Minibinder design against the DUF3887 domain-containing protein of Flavobacterium kingsejongi

The binder covers the edge of a beta sheet and the neighboring helices on the target, a DUF3887 domain-containing protein from Flavobacterium kingsejongi. The first strand of the 64-residue starting design pairs with that edge, and its second strand and helices touch the surface on either side. Nothing here has been assayed: all structures and effects on binding are computed.

Target sequence: MLTINHLLEMKKLFILSFVLLSTLCYSQAEETGKAFITTLFGKKDMAKSITYLDATISSELTKENLGEIIQQIEGQLGKFKSIISVKKEGSVFYYYSDFEKAKIDIQLSFTEANKINGFYFVPHEEK

Starting design: SKYFFYFIFPSKDGKLIMEELIIEDPDDPEIEKLVKELLEEPKNNQDPDKMLELIQKIKERLNQ

Modelled complex:
Amino acid sequence: MLTINHLLEMKKLFILSFVLLSTLCYSQAEETGKAFITTLFGKKDMAKSITYLDATISSELTKENLGEIIQQIEGQLGKFKSIISVKKEGSVFYYYSDFEKAKIDIQLSFTEANKINGFYFVPHEEK
Amino acid sequence: SKYFFYFIFPSKDGKLIMEELIIEDPDDPEIEKLVKELLEEPKNNQDPDKMLELIQKIKERLNQ
């Protein structure tokens, strides 16, 4: 037999669960992008890095190609150091990142399945 | 100052495009205009044909 107090506690549990689910969904793309960048530049794990990518990229990208891209980028920018901050605009995330020779944006776009379908290295735009 | 770009994106026919741009002297107003257009394209549309066109125009201008 449900009382008014039990109904109120069930509503609190639903609200808390909805807030927790919403928070997890909201942060999942941002955390995927961080994991991609740190796996790619920190760990240098090309195979794992590719698992974050949508098939529109990963079907054409070998581990060797990705490794060559990273060598080109680090040749210009030096070694990756850290992510300074993150900004979101729609489905695009800008990871303001610190490299030995420059600070730049790593721009990632995501599918609705939180897979990366575009990644760019661009000059940082101040706002 | 030096501007560095690297773009990885699929073309409309599904082939992967990988393009590097290095701009060592950005005091050319036409280059600055093209760069601004290039930076704005992904924010709005991500039209691969437009991206390639802008990249090509910048490369051609830099080689003059």

Each candidate is made from, and compared with, the template, meaning the best design so far. All changes are in the binder.

The first candidate is F7S+I8T, in the first strand. F7 rests against target Y120, while I8 touches target I69 and F119 and hydrogen-bonds to F119 backbone to backbone. Relative to the template, the pair makes the predicted interaction much weaker. S7 and T8 still reach Y120 and F119, but the backbone bond goes, and both position 8 and binder M18 lose I69. Small polar side chains probably cover this hydrophobic surface poorly.

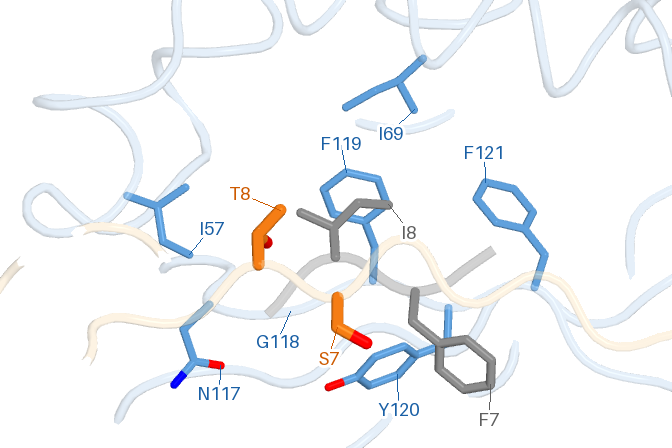
F7S+I8T near target I69, F119 and Y120, with old side chains gray, new ones orange and target residues blue. Here and below, any dashes link polar atoms that lie close in one sampled model; the description keeps to bonds found in a majority of the models.

F9M+L16F alters both strands. F9 lies against target Y120, and L16, in the second strand, meets target I57, E60 and L61. This is likely a far poorer binder than the template. M9 keeps Y120, whereas F16 keeps E60 and L61 but loses I57. The ring may fit less well than leucine, though methionine could share the blame.

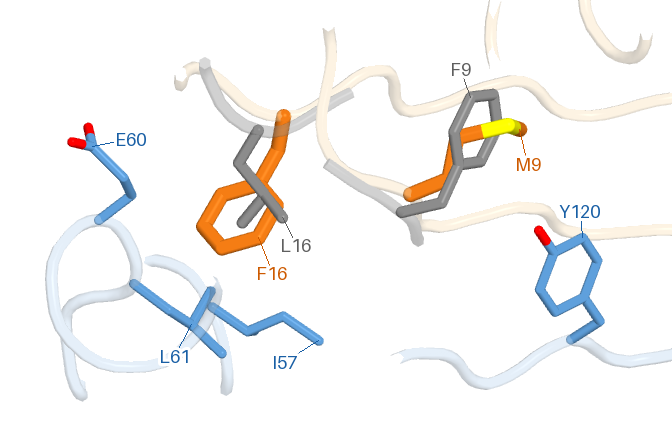
F9M+L16F with target I57, E60, L61 and Y120.

F9Y+E20G adds a hydroxyl to the ring that contacts target Y120 and removes a second-strand glutamate that only grazes target Q72 and Q76. The modelled interface is much worse than the template's. Y9 leaves Y120 and just brushes N117, and G20 makes no lasting contact. Either the lost aromatic contact or a strand loosened by glycine could be responsible.

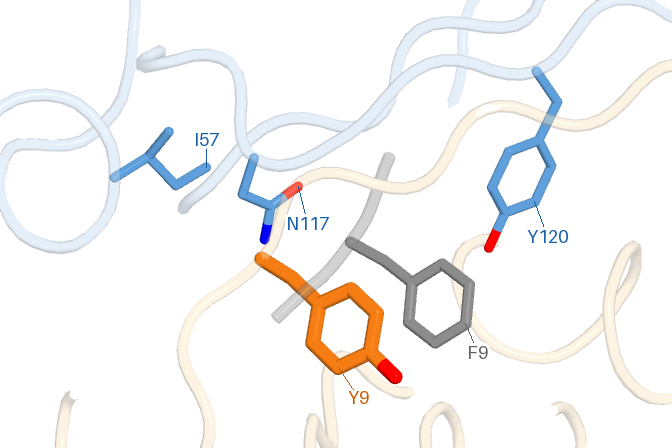
F9Y with target I57, N117 and Y120.

In F4Y+I8Q, the residues replaced are F4, which sits against I73, Q76 and L77 on a target helix, and I8, which covers target I69 and F119. The prediction is severely impaired binding. No reliable placement of the binder emerges, so there are no new contacts to read. Both changes bring polar groups to largely hydrophobic sites, a plausible cost.

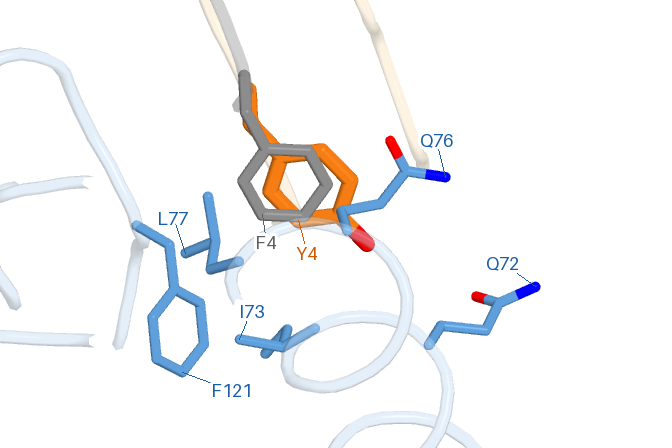
F4Y with target Q72, I73, Q76, L77 and F121.

Y3W+Y6L exchanges two first-strand tyrosines. Y3 touches target P123. Y6 contacts target I69, Q72, I73 and F121, with hydrogen bonds to Q72 and the F121 backbone. The computed effect on binding is about neutral, and the template stays. W3 retains P123. L6 gives up I69 and the Q72 bond but keeps the rest, and binder Q46 gains a bond to the backbone of target N117. Losses and gains may offset each other.

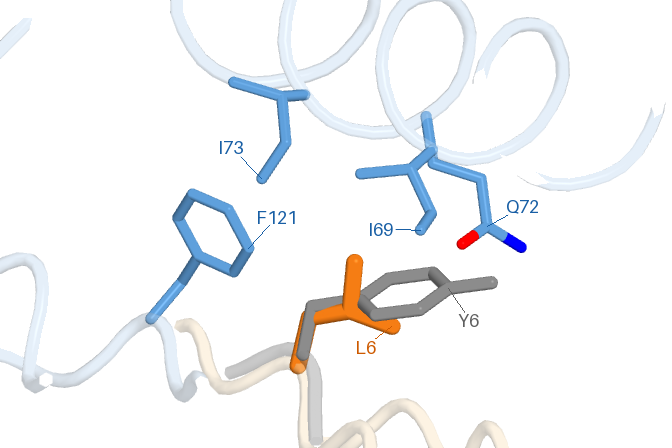
Y6L with target I69, Q72, I73 and F121.

Y3L, on its own, replaces the ring beside target P123 with a smaller aliphatic group. Introducing it is expected to raise binding, and Y3L enters the template. L3 still touches P123, while binder F7 gains target V122 and binder E20 hydrogen-bonds to target Q72. The proline evidently needs no aromatic partner, and the benefit may come from a small adjustment along the strands.

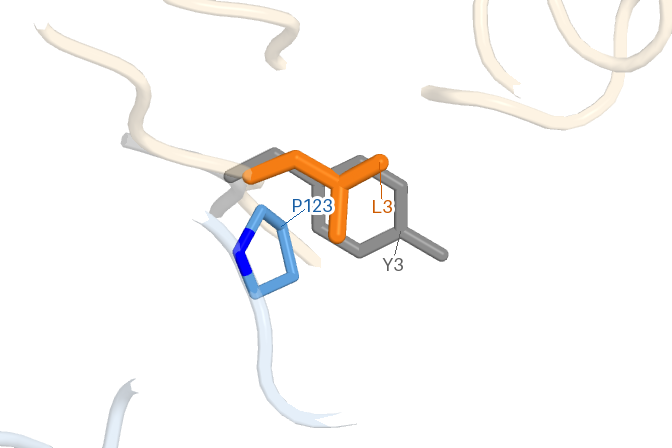
Y3L beside target P123.

F4T+Y6L shrinks the two residues that together cover target I69, Q72, I73, Q76, L77 and F121. Relative to the template, the predicted interaction is much weaker. T4 and L6 make only glancing contact with P123 and F121 respectively, the backbone bond at position 6 goes, and binder K2 loses its bond to target Q76. Since Y6L was tolerated alongside Y3W, suspicion falls mainly on F4T or the combination.

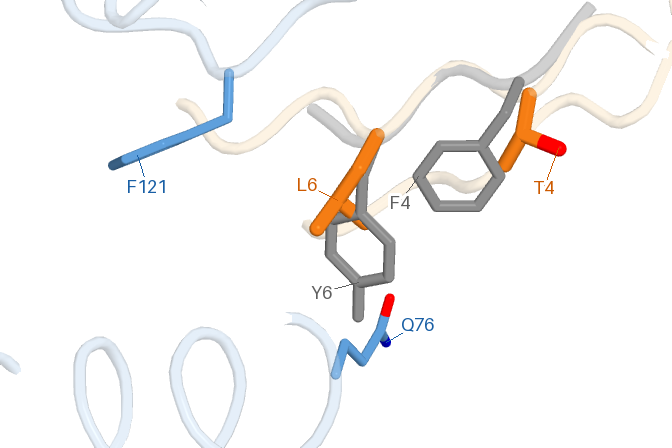
F4T+Y6L near target Q76 and F121, with the old binder laid onto the new pose.

F5Y+F7N changes two rings facing the target's edge strand and the loop after it: F5 touches V122 and P123, and F7 touches Y120 and V122. The result is likely a poorer binder than the template. Y5 preserves both contacts, but N7 keeps only Y120, and binder E20 loses its bond to target Q72. Asparagine, like serine earlier, may offer too little nonpolar surface at position 7.

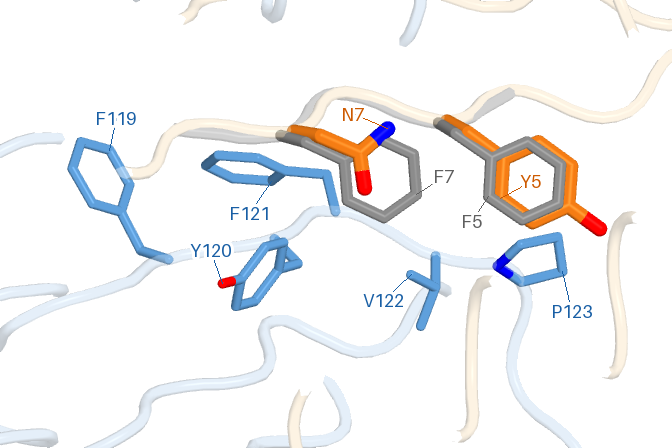
F5Y+F7N with target Y120, V122 and P123.

F5L+K43V replaces the ring over target V122 and P123, together with a first-helix lysine that touches target Y94 and forms a salt bridge with target E89. The modelled interface is about as good as the template's, and neither change is kept. L5 holds the same partners, and V43 touches E89, V92 and Y94. Added nonpolar contact may make up for the salt bridge.

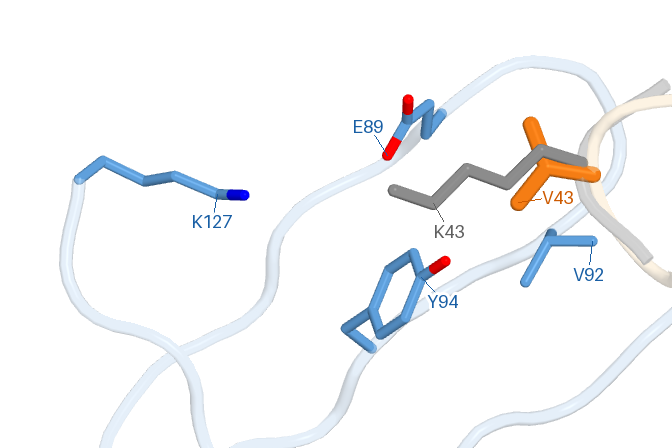
K43V with target E89, V92 and Y94.

F4M puts a flexible chain in place of the ring against target I73, Q76 and L77. The prediction is greatly impaired binding. M4 merely skims Q76, L77 and target residues 121 to 123. Elsewhere, binder K2 loses its Q76 bond, Y6 loses I69 and F7 loses V122. This single change suggests that hydrophobicity is not enough at position 4, and that the rigid ring helps seat the whole strand.

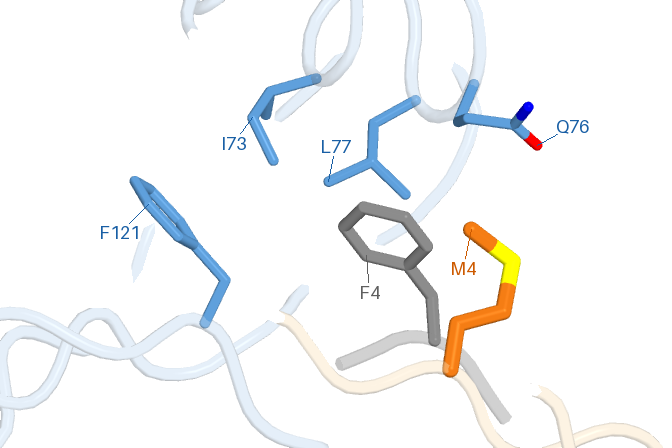
F4M with target I73, Q76, L77 and F121.

Y6V+K43V places valine at both the tyrosine spanning target I69, Q72, I73 and F121 and the lysine touching target E89 and Y94. The computed effect on binding is unfavorable. V6 retains F121 and its backbone bond but none of the helix contacts, and V43 touches only E89. Valine is probably too short to reach the target helix from position 6.

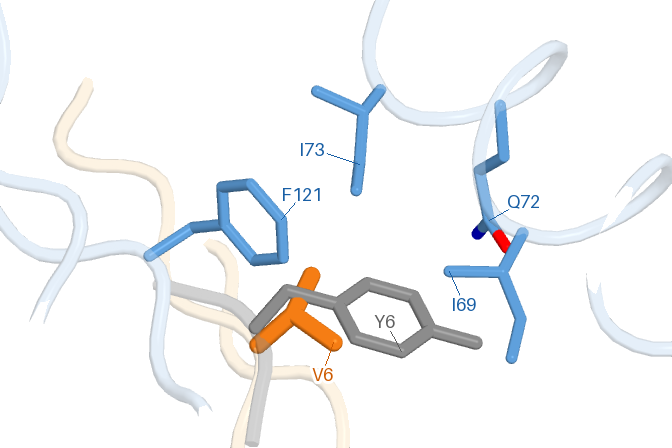
Y6V with target I69, Q72, I73 and F121.

P10K+L16S changes the proline resting on target T56 and the leucine against target I57, E60 and L61. Introducing the pair is expected to lower binding sharply. K10 hydrogen-bonds to the T56 backbone and S16 to E60, but position 16 loses I57 and L61. The new polar bonds apparently do not repay the lost hydrophobic contact, and removing proline may also loosen the strand's end.

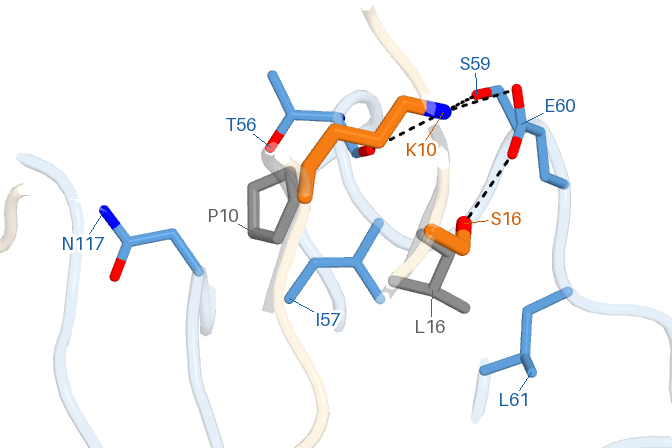
P10K+L16S with target T56, I57, E60 and L61.

L16F+E20D enlarges the residue meeting target I57, E60 and L61 and shortens the glutamate bonded to target Q72. Relative to the template, the predicted interaction is much weaker. F16 touches only L61, and D20 has no stable partner. Both candidates with F16 lose I57, which hints at a poor fit for the ring, although neither tests it alone.

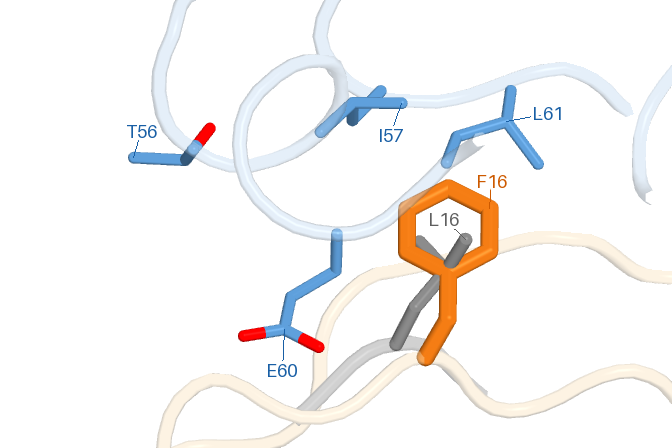
L16F with target T56, I57, E60 and L61.

F4E sets a carboxylate where the ring meets target I73, Q76 and L77. This is likely a far poorer binder than the template. The binder cannot be placed with any certainty. Burying a charge against isoleucine and leucine would be costly, which may explain the result.

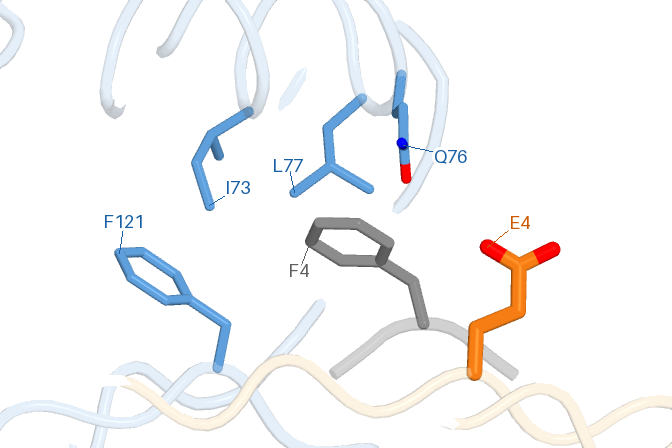
F4E with target I73, Q76, L77 and F121.

F5Y+L16V adds a hydroxyl to the ring over target V122 and P123 and shortens the leucine at target I57, E60 and L61. The modelled interface is better than the template's, so both changes are carried forward. Y5 keeps its partners, V16 keeps I57 and E60, and binder Q46 gains a bond to the backbone of target N117, although the F7 contact with V122 and the E20 bond to Q72 disappear. Valine favors strands and, unlike phenylalanine or serine, preserves I57, but its share of the gain is unknown.

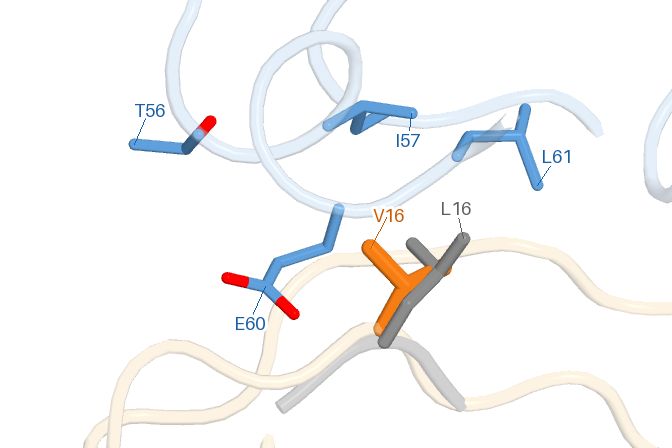
L16V with target T56, I57, E60 and L61.

Y5I+Q46N replaces the new tyrosine over target V122 and P123 and a loop glutamine that hydrogen-bonds to target S109, Y120 and the N117 backbone. The prediction is improved binding, and both changes join the template. I5 touches only P123, N46 just grazes N117 and Y120, and binder M51 slips off Y120, while binder K43 gains contact with target E89. These mostly reduced contacts do not explain the gain. Isoleucine's preference for strands may contribute.

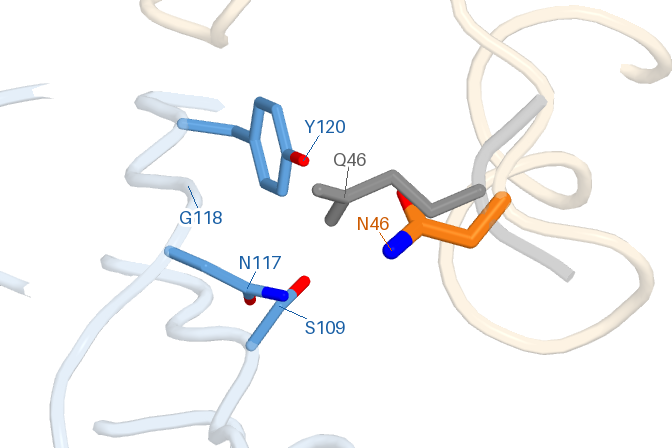
Q46N with target S109, N117 and Y120.

Y6W+L39Y enlarges two residues: Y6, which now contacts target I69, Q72 and F121, and L39, which reaches target V122 from the first helix. The computed effect on binding is strongly unfavorable. No dependable arrangement of the complex is found. Either larger ring could crowd the interface, and their effects cannot be separated.

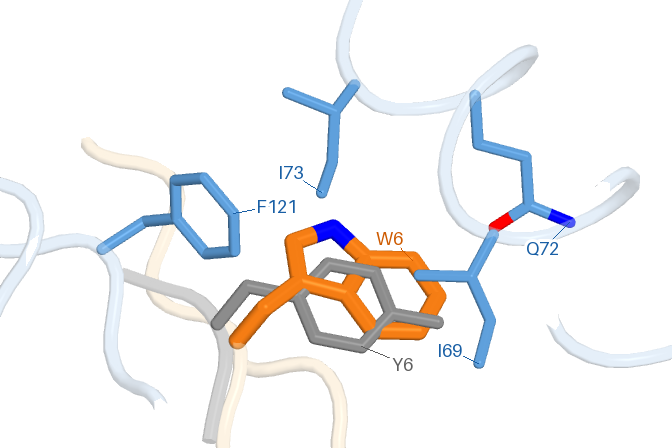
Y6W with target I69, Q72, I73 and F121.

Y6F+E20K removes the hydroxyl from the tyrosine bonded to target Q72 and reverses the charge of a residue lightly touching target Q72 and Q76. Introducing the pair is expected to lower binding. F6 keeps the other contacts and adds I73, and K20 bonds to Q72 instead, but binder K2 loses its bond to Q76. The exchange of polar contacts may be the cost, though Y6L earlier lost the Q72 bond without a net penalty.

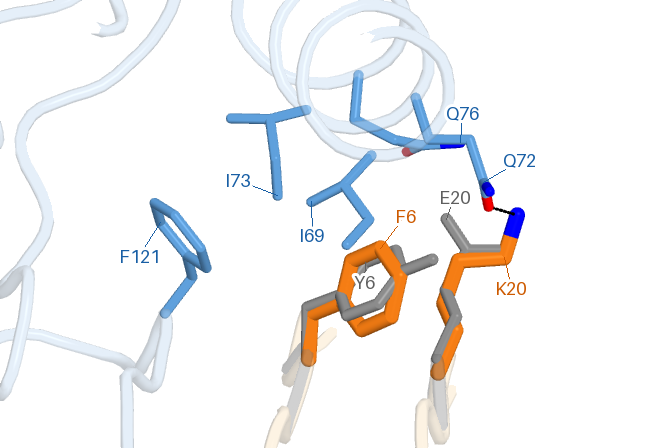
Y6F+E20K with target I69, Q72, I73, Q76 and F121.

P42W+M51I changes both binder helices near target Y120, which P42 lies against and M51 scarcely reaches. Relative to the template, the predicted interaction is much weaker. The complex has no trustworthy geometry. Tryptophan may be too bulky for the proline's place, or either change may disturb how the helices sit.

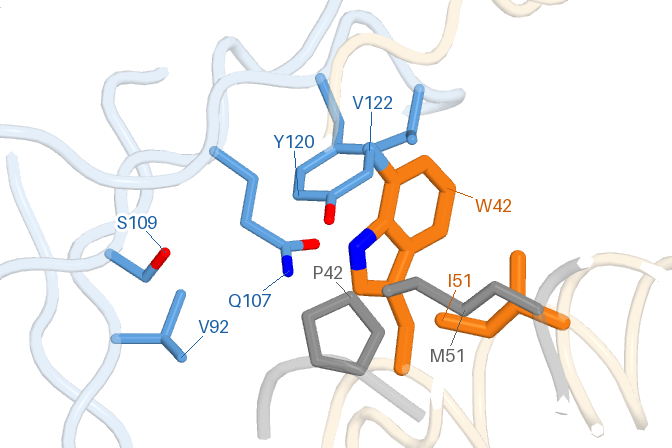
P42W+M51I with target V92, Q107, S109, Y120 and V122.

The best design overall is the Y5I+Q46N candidate, which differs from the start by Y3L+F5I+L16V+Q46N. It is predicted to bind far better than the starting design, and its interface is modelled with confidence.

Final design: SKLFIYFIFPSKDGKVIMEELIIEDPDDPEIEKLVKELLEEPKNNNDPDKMLELIQKIKERLNQ

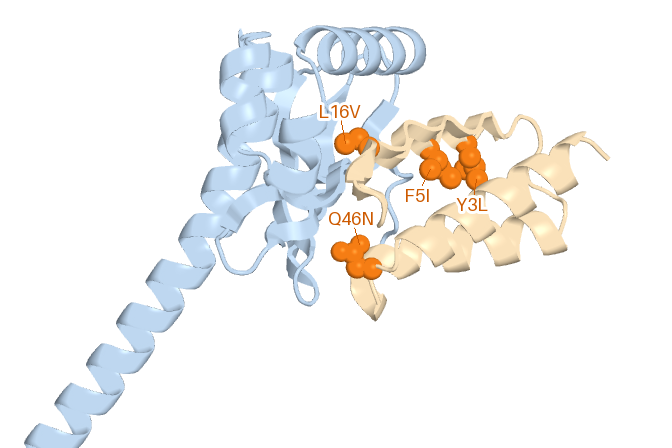
The final complex, with the target pale blue, the binder pale orange and the side chains that differ from the start as orange spheres.

For this target, the predictions favor a binder strand paired with the sheet edge, with backbone bonds from binder positions 6 and 8 to target F121 and F119. Facing the target's helices, they favor phenylalanine at position 4 against I73, Q76 and L77, tyrosine at 6 reaching I69 and Q72, and isoleucine at 8 over I69 and F119. The evidence is clearest for F4, where methionine and glutamate each carry a large predicted penalty alone. Leucine at 6 is tolerated in one pairing.

Around target Y120, the predictions favor keeping binder F7, F9 and P42, though each was changed only alongside another residue. Positions 3 and 5, beside target P123, accept several hydrophobic side chains, with leucine and isoleucine in the best design. Position 16 appears to suit a compact aliphatic residue that holds target I57, next to binder P10 on target T56. At the rim, the final design has K2 bonded to target Q76 and K43 paired with target E89, but the salt bridge seems replaceable, as do the hydrogen bonds from position 46.

The predictions weigh against polar replacements at binder positions 4, 7, 8 and 16, and against added bulk at 6, 16, 39 and 42. Most of that evidence comes from paired changes, so it applies more firmly to the combinations than to any one residue.